The starting design was a 117-residue nanobody set against the strands and loops of an FHA domain-containing protein from Drosophilinae.

Target sequence: MASLTIKGLPTQVMHTYQVLRIGSDVNDKTLTFCLNDKSIDKLHATLTRYEKGLFLVNESRHGSVSVNGKKVGGPVHITYRDTYRGCVRLRFGHTEALLRVSGSLTG

Starting nanobody: QLQLVESGGGLVQAGGSMRLSCAASGSISGYTMGWHRQAPGKQRELVAAIFYRGTVYDDSVKGRFTISRDNTKNTVYLQMNSLKVEDTAVYYCARFGGALDPRAAYWGQGTQVTVSS

This is the structural model for those sequences.
């Protein structure tokens, strides 16, 4: 199982092949999380669940995305191996998020 | 209902090249698109995916395959170079689910690629 939690917002449980879109563009109805944070680009990041894990992609022009405290510049694979106690710490600009991943990523 | 139709498959000699196309019946703009493949007796596996700004590839195809898209034609492409016999499979185009329809992954019917030695 995989889910993403951003403080103050409902947790999003992810289906296989679901894409979560994180951004700040209030006019983009396809955003899963629309954040009012100056450090968040209009479309900042996508998180995609697939058979063997997740893809995290920095979609921003100038923004930052971090995984467990390390900034990433391009697409990264996140698997169970990246977890600590079932969780991966994500940061979009200055906004923190918690990705929960069960061992097999079964739905 | 979105339909995806793959084309461009066929027989090719090892070391050769081939380009697959995936035509969508509706807009693909803003969606993550992917190519998967299934060899005989194996599970379907992701080959490549294309996002708004980035792409990902299975390690077995990095440097040889390139995914691209033309949103004005609602078409996704897979350029396959330096083909190997182990690339033989049925190749499927997919559109991943979005925020408004998170359960709806759409799949094409597939196109056969056969690489002969």
């Amino acid at each position: 199982m995989a889910s993403l939690t951003i403080k103050g917002l409902p947790t999003q449980v992810m289906h296989t092949y679901q894409v979560l879109r994180i951004g700040s563009d209030v006019n983009d109805k396809t955003l899963t999380f629309c954040l009012n944070d100056k450090s968040i680009d209009k479309l900042h990041a996508t998180l995609t669940r697939y058979e063997k894990g997740l893809f995290l992609v920095n979609e921003s022009r100038h923004g930052s995305v971090s995984v467990n405290g390390k900034k990433v510049g391009g697409p990264v694979h996140i698997t169970y191996r990246d977890t600590y106690r079932g969780c991966v710490r994500l940061r979009f600009g200055h906004t923190e998020a918690l990705l929960r991943v069960s061992g097999s990523l079964t739905g | 209902q979105l339909q995806l139709v793959e084309s461009g498959g066929g027989l090719v000699q090892a070391g050769g090249s081939m380009r697959l196309s995936c035509a969508a019946s509706g807009s693909i703009s803003g969606y993550t698109m992917g190519w998967h493949r299934q060899a005989p007796g194996k599970q379907r596996e992701l080959v490549a995916a294309i996002f708004y700004r980035g792409t990902v590839y299975d390690d077995s195809v990095k440097g040889r395959f390139t995914i691209s898209r033309d949103n004005t034609k609602n078409t996704v492409y897979l350029q396959m170079n330096s083909l190997k016999v182990e690339d033989t499979a049925v190749y499927y185009c997919a559109r991943f689910g979005g925020a408004l329809d998170p359960r709806a992954a759409y799949w094409g019917q597939g196109t056969q690629v056969t690489v002969s030695s």

All structures and outcomes here were computed, not measured. Numbering runs sequentially along each chain and follows no antibody scheme.

In the binder's CDR3, G97 paired backbone to backbone with target Y17 and V19, while F96 rested on both. CDR2 covered target F55, V57 and E59, and G30 of CDR1 made a backbone hydrogen bond to target R21. The framework added H36 and W107 against target Y17, and L46 against target Y50 and F55. Each mutant was compared with the parent sequence, meaning the best design up to that point.

## Mutant 1: F51I

Binder F51, in CDR2, lay against target F55 and V57. In silico, the F51I mutant's affinity declined relative to the parent sequence. Isoleucine kept both partners and reached target T46, but its branched side chain probably fitted this hydrophobic patch less well than a flat ring.

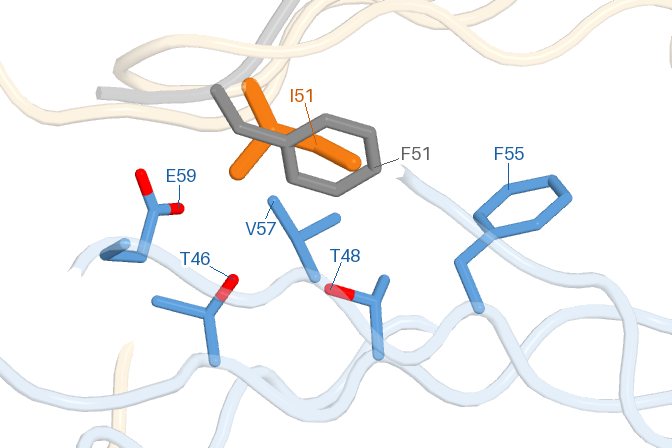
F51I, with the old side chain gray, the new one orange, and target residues including T46, F55 and V57 blue. Each close-up shows one of several predicted models, with close polar atoms joined by dashes; only those that persist from model to model count as bonds in the text.

## Mutant 2: R53K, V56T, G97S

Binder R53 touched target E59 and R61, binder V56 met target F55 and P75, and binder G97 paired with the target strand. Predicted engagement waned sharply with R53K, V56T and G97S. No reliable pose emerged, and the blame could not be assigned to any one edit.

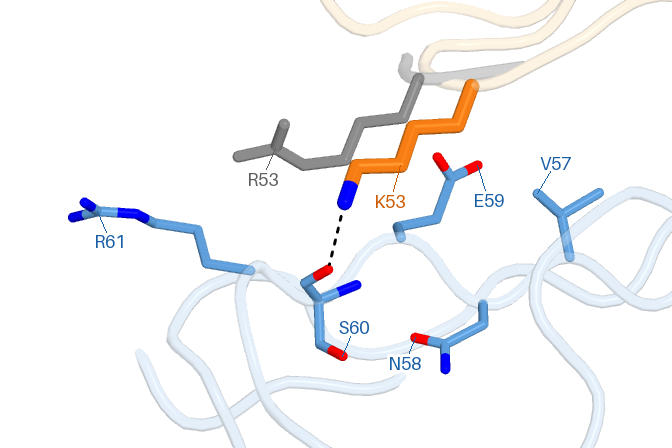
R53K beside target N58, E59 and R61.

## Mutant 3: F51L

F51L replaced the ring lying on target F55 and V57 with leucine. Predicted binding went far down. The binder could not be placed with confidence, suggesting that hydrophobicity without the ring's shape was insufficient.

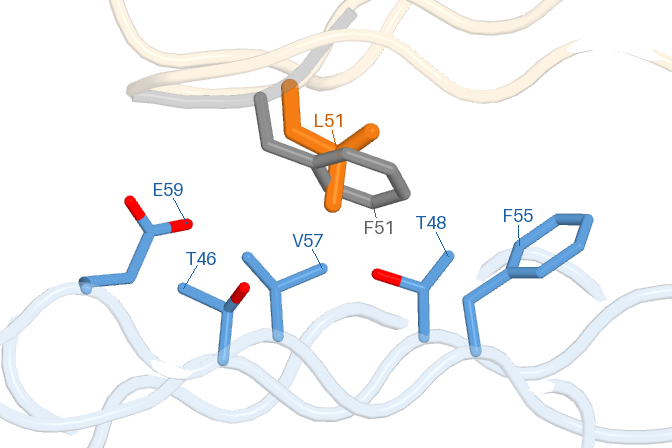
F51L near target F55 and V57.

## Mutant 4: R53F

Binder R53 hydrogen-bonded to target E59 but sat near the like charge of target R61. R53F rendered the binder much less potent in the prediction. No dependable pose remained; losing a polar side chain may have cost more than relieving the repulsion saved.

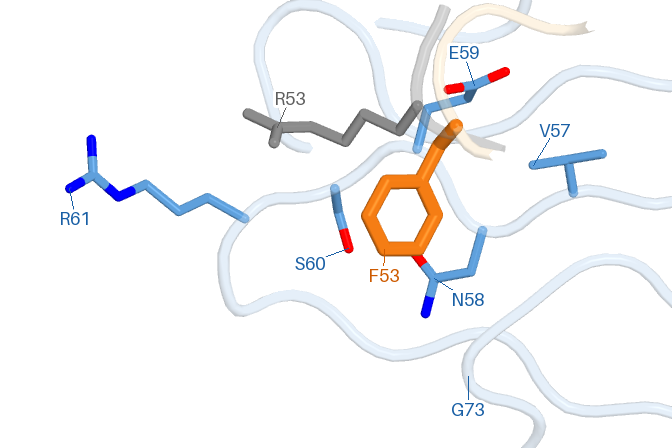
R53F beside target E59, S60 and R61.

## Mutant 5: G98I

Binder G98, in CDR3, only grazed target V19. Compared with the parent sequence, the binder carrying G98I showed a large gain in predicted affinity, and the edit was kept. Isoleucine settled against target T30, plausibly covering surface that glycine left bare. Binder L46 also gained a backbone hydrogen bond to target E51, although binder A99, P102 and R103 lost contacts.

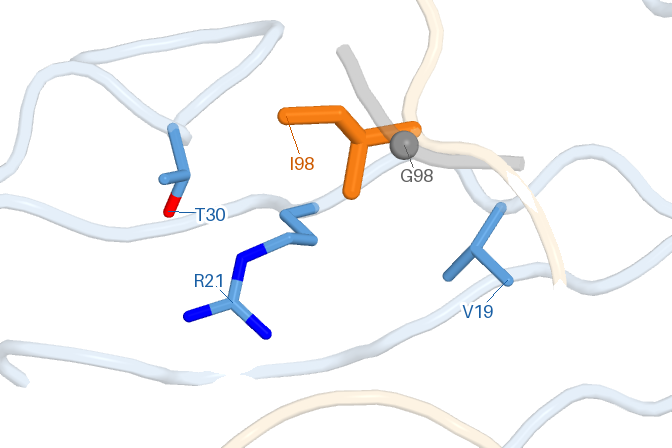
G98I among target V19, R21 and T30.

## Mutant 6: F51I

F51I again removed the ring from target F55 and V57, now with binder I98 present. Computed affinity declined steeply. No convincing pose was found, so the improved CDR3 apparently could not make up for the missing ring.

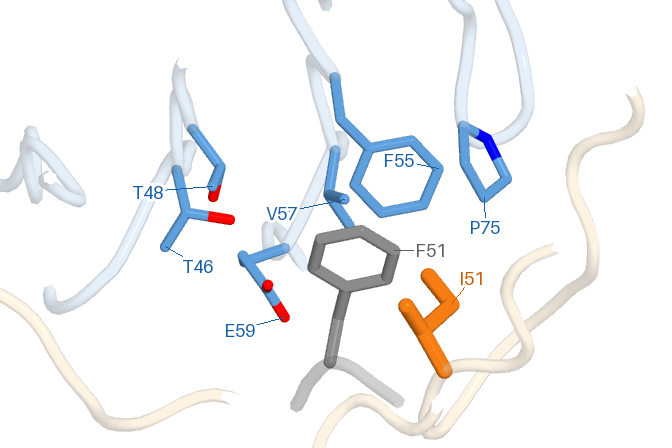
F51I near target F55, V57 and P75.

## Mutant 7: G97H

G97H added a side chain where the binder's backbone paired with target Y17 and V19. Modelled engagement waned greatly. The pose shifted and histidine found no lasting partner, probably because such close strand pairing left little room for bulk.

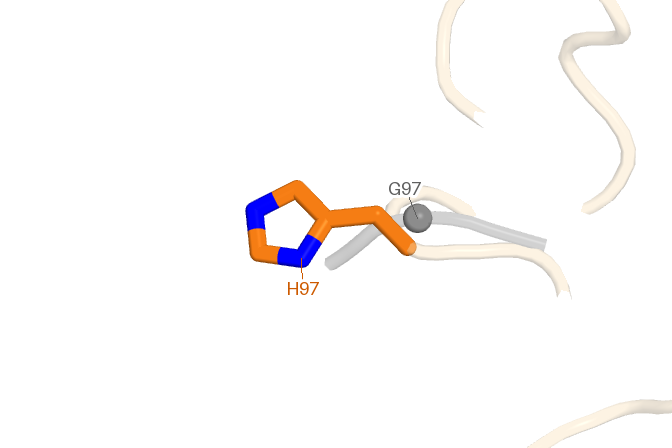
G97H, with the old binder overlaid on the new pose and no target residue near enough to draw.

## Mutant 8: Y52G

Binder Y52, in CDR2, leaned on target L43 and E59. With Y52G, predicted binding went up, and the edit joined G98I in the parent sequence. Glycine made a backbone hydrogen bond to target E59, and binder R53 gained a bond to the backbone of target S60. Removing the ring may have let the loop seat more comfortably.

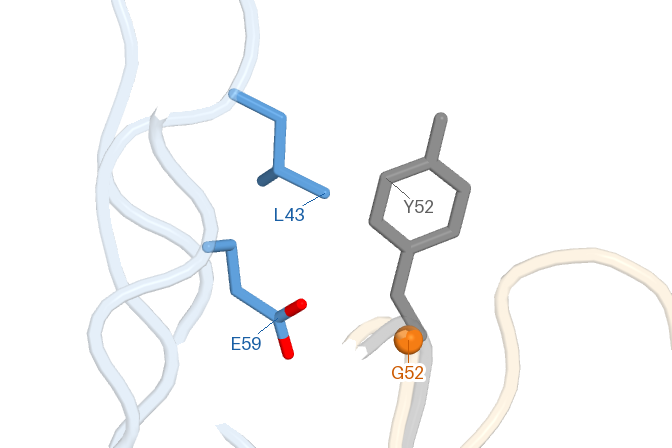
Y52G beside target L43 and E59.

## Mutant 9: G52R

G52R put a long, positive side chain on the backbone that bonded to target E59. It rendered the binder far less potent in silico. Arginine merely brushed target E59 and S60, and the pose moved. Salt bridges from binder D58 and D59 to target K52 and R81 appeared, but evidently did not repay the displacement.

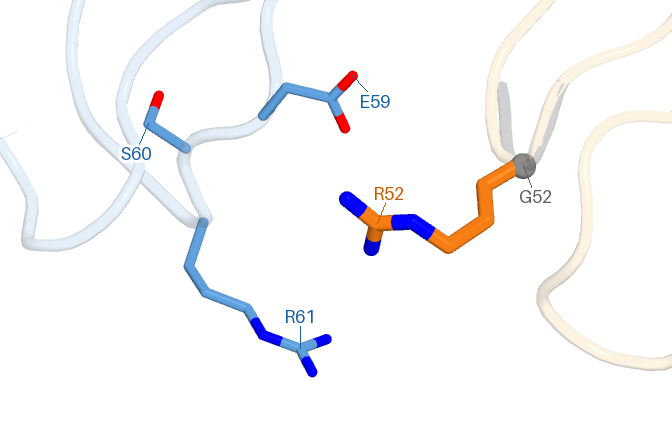
G52R near target E59, S60 and R61, with the old binder overlaid on the new pose.

## Mutant 10: G52N, R53K, I98V

Binder G52 and R53 held target E59, while binder I98 lay on target R21 and T30. With G52N, R53K and I98V, the binder showed a large loss of predicted affinity. In a shifted pose, its K53 still bonded to the backbone of target S60, but its N52 and V98 hardly engaged. The edits' separate effects remained unknown.

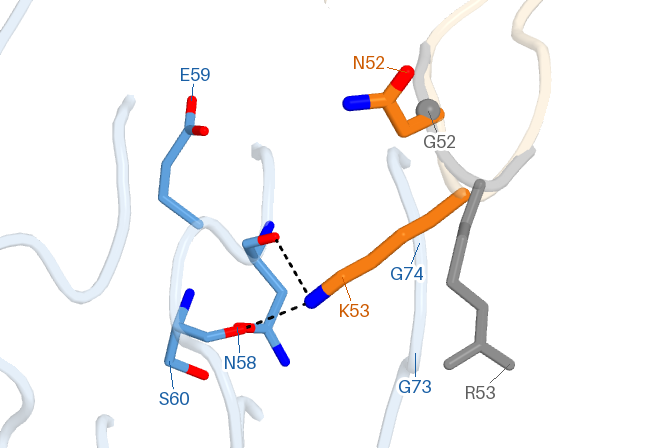
R53K and G52N near target N58, E59 and S60, with the old binder overlaid on the new pose.

## Mutant 11: F96H, G97A, P102E

Binder F96 rested on target Y17, V19 and T48; binder G97 paired with the strand, and binder P102 had no regular partner. Computed affinity declined markedly with F96H, G97A and P102E. Alanine preserved the pairing, glutamate skimmed target Q18, and histidine traded target V19 and T48 for Y50. Lost hydrophobic packing may have contributed, though no edit was tested alone.

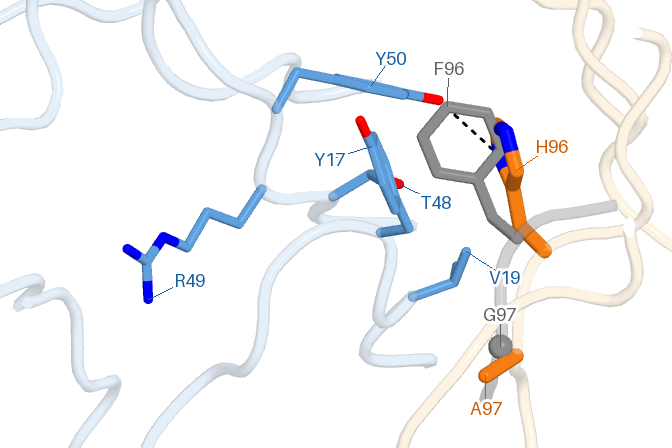
F96H and G97A beside target Y17, V19, T48 and Y50.

## Mutant 12: G52E

G52E placed an acid where the binder's backbone bonded to target E59. Predicted engagement waned severely. That bond disappeared, and glutamate scarcely reached target L43 and E59. Since arginine had also fared badly, bulk seemed a likelier common cause than charge.

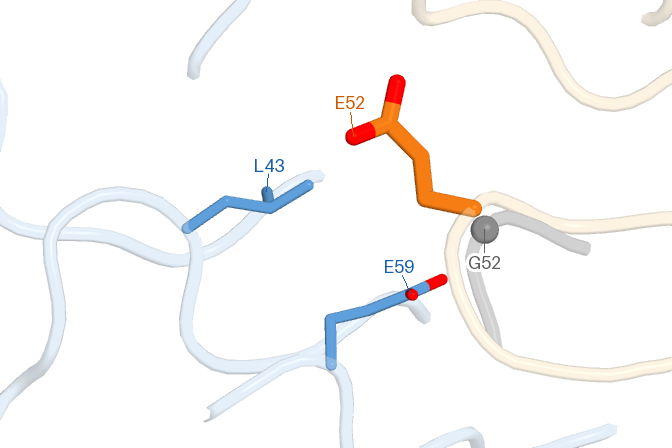
G52E beside target L43 and E59.

## Mutant 13: R53N, L100K, A104T

Binder R53 bonded to target E59 and S60, binder L100 grazed target K29 and T30, and binder A104 had no stable contact. With R53N, L100K and A104T, predicted binding went up, and all three were carried forward. Asparagine held target E59 and bonded to the backbone of target N58, threonine met target H15, and lysine only brushed target K29. This mutant alone could not apportion the credit.

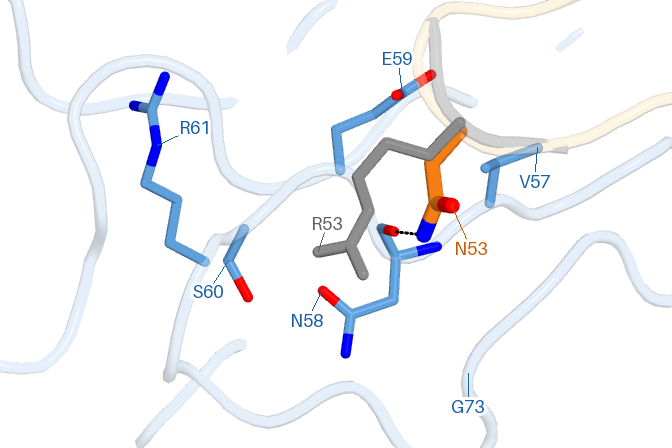
R53N beside target N58, E59 and S60.

## Mutant 14: F51K

Binder F51 now sat among target T48, F55, V57 and P75. F51K rendered the modelled binder far less potent. Lysine lay along target T46 and E59, close to the positive target R21, so charge repulsion probably compounded the loss of aromatic packing.

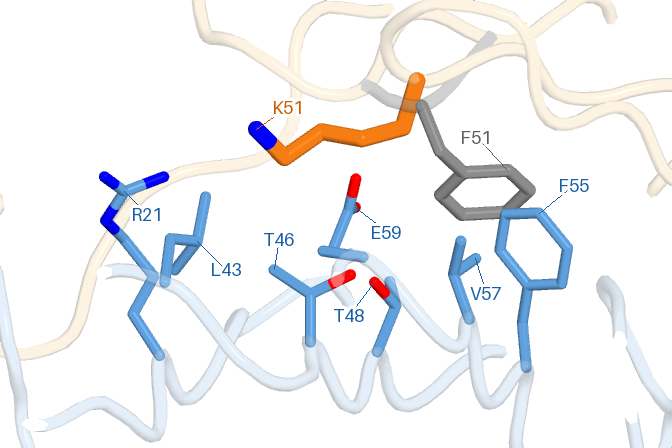
F51K among target R21, T46, F55 and E59.

## Mutant 15: Y31Q, N53T, I98T

Binder Y31, in CDR1, skimmed target T30, on which binder I98 rested, and binder N53 bonded to target N58 and E59. The binder carrying Y31Q, N53T and I98T showed a large loss of computed affinity. The pose shifted; binder T53 kept both partners, but binder Q31 and T98 disengaged. Losing isoleucine's packing was a plausible but unisolated cause.

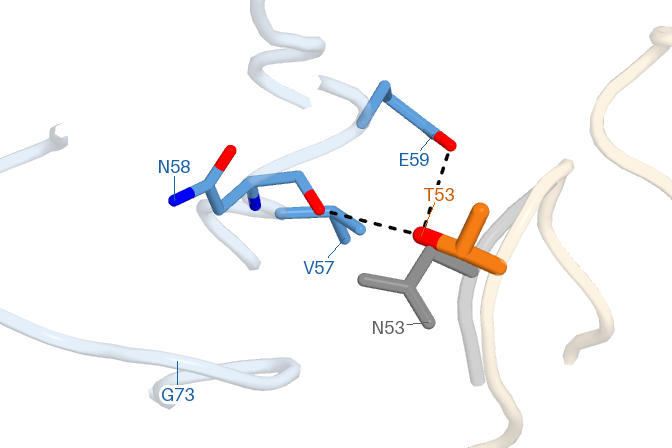
N53T beside target N58 and E59.

## Mutant 16: G52Y, F96Y, I98G

Binder G52 bonded to target E59, binder F96 covered target Y17, V19 and T48, and binder I98 met target T30. In silico, affinity declined greatly with G52Y, F96Y and I98G. Binder Y52 regained target L43, but binder Y96 lost target V19 and binder G98 left target T30. With two favorable edits undone at once, F96Y could not be judged.

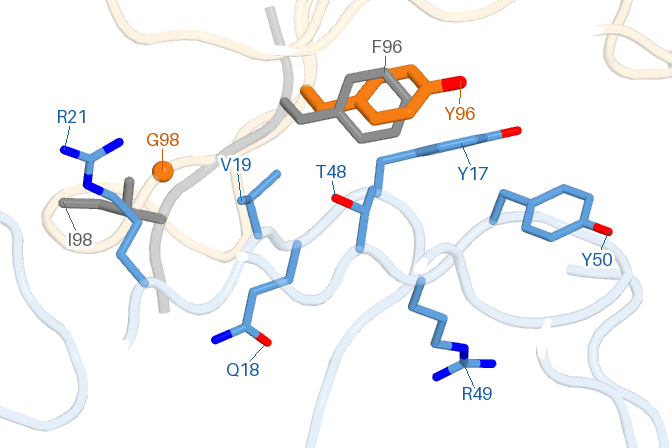
F96Y and I98G near target Y17, V19, R21 and T48.

## Mutant 17: G97P

G97P altered the backbone that paired with target Y17 and V19. Predicted engagement waned. Proline pressed against target Y17 and Q18 and kept the bond to target V19, but lost the one to target Y17, presumably because proline has no amide hydrogen to donate.

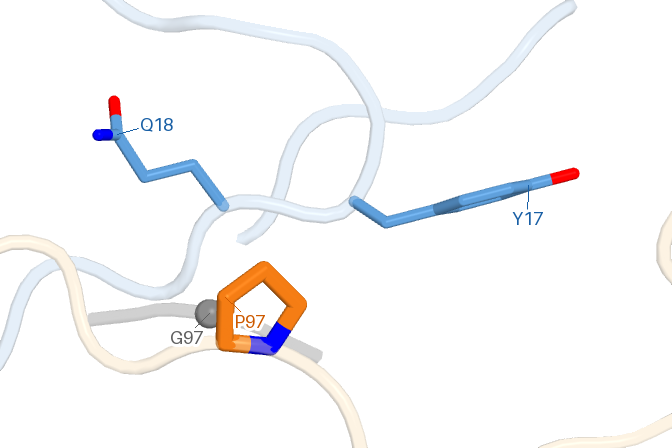
G97P beside target Y17 and Q18.

## Mutant 18: G54L

Binder G54, in CDR2, made only glancing contact with target P75. With G54L, predicted binding dropped steeply. No trustworthy pose remained to explain why, though the loop may have needed glycine's small size or flexibility.

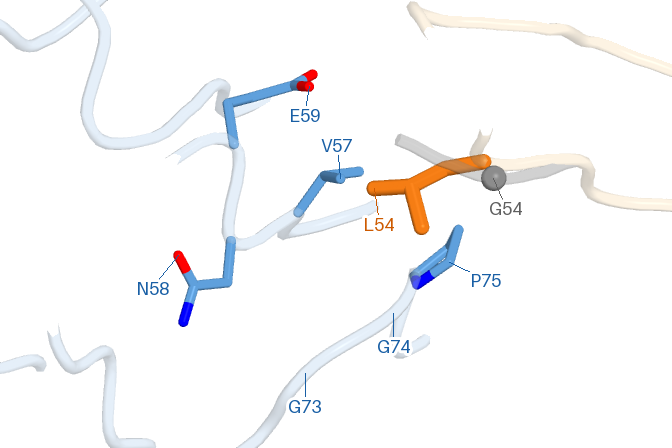
G54L near target G73, G74 and P75, with the mutant overlaid on the earlier pose.

## Mutant 19: N53R

N53R restored arginine where asparagine bonded to target N58 and E59. It left the binder about equally potent in the prediction, and N53 was retained. Arginine still packed against and hydrogen-bonded to target E59. The tie suggested that the gain in mutant 13 owed more to L100K, A104T or both.

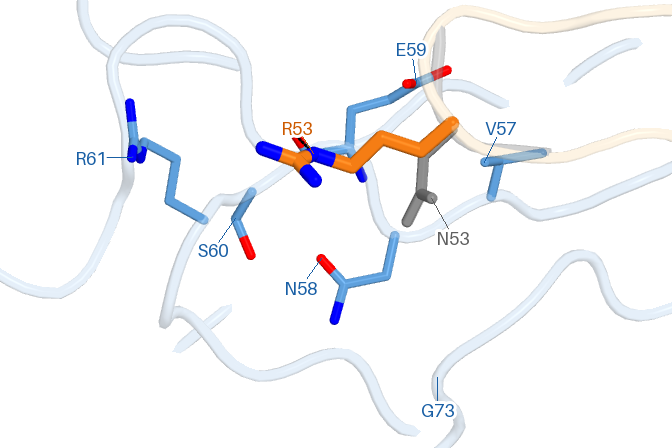
N53R beside target N58, E59 and R61.

## What the target wants from a binder

The best design carried Y52G, R53N, G98I, L100K and A104T. It was predicted to bind far better than the start, through a confidently modelled interface.

Final nanobody: QLQLVESGGGLVQAGGSMRLSCAASGSISGYTMGWHRQAPGKQRELVAAIFGNGTVYDDSVKGRFTISRDNTKNTVYLQMNSLKVEDTAVYYCARFGIAKDPRTAYWGQGTQVTVSS

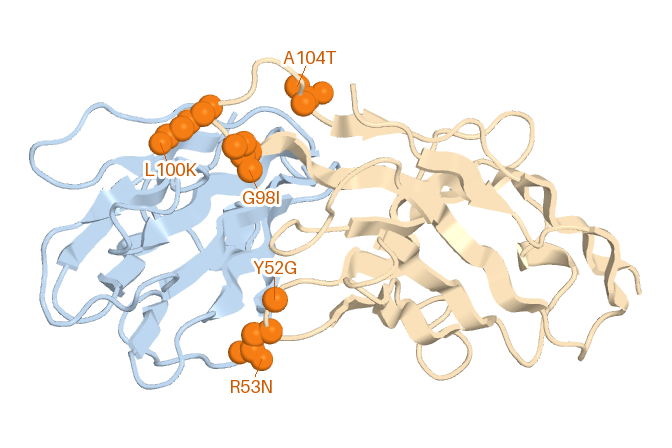
The whole final complex, with the target pale blue, the binder pale orange and side chains that differ from the start as orange spheres.

In CDR2, the predictions favored phenylalanine at binder position 51, against target T48, F55, V57 and P75; isoleucine, leucine and lysine all fell short. They favored glycine at binder positions 52 and 54, flanking a polar residue, asparagine or arginine, able to hydrogen-bond to the target backbone around E59.

In CDR3, they favored glycine at binder position 97 for pairing with target Y17 and V19, followed by a hydrophobic isoleucine against target T30. Binder F96 covered target Y17, V19 and T48, and binder T104 reached target H15, although neither position was tested alone. Framework residues H36, L46 and W107 supplied further packing but were never varied.

The predictions argued against bulk at binder positions 52, 54 and 97, proline in the paired strand, phenylalanine at binder position 53, and losing the ring at binder position 51. New salt bridges elsewhere did not compensate when the close fit of these loops was disturbed.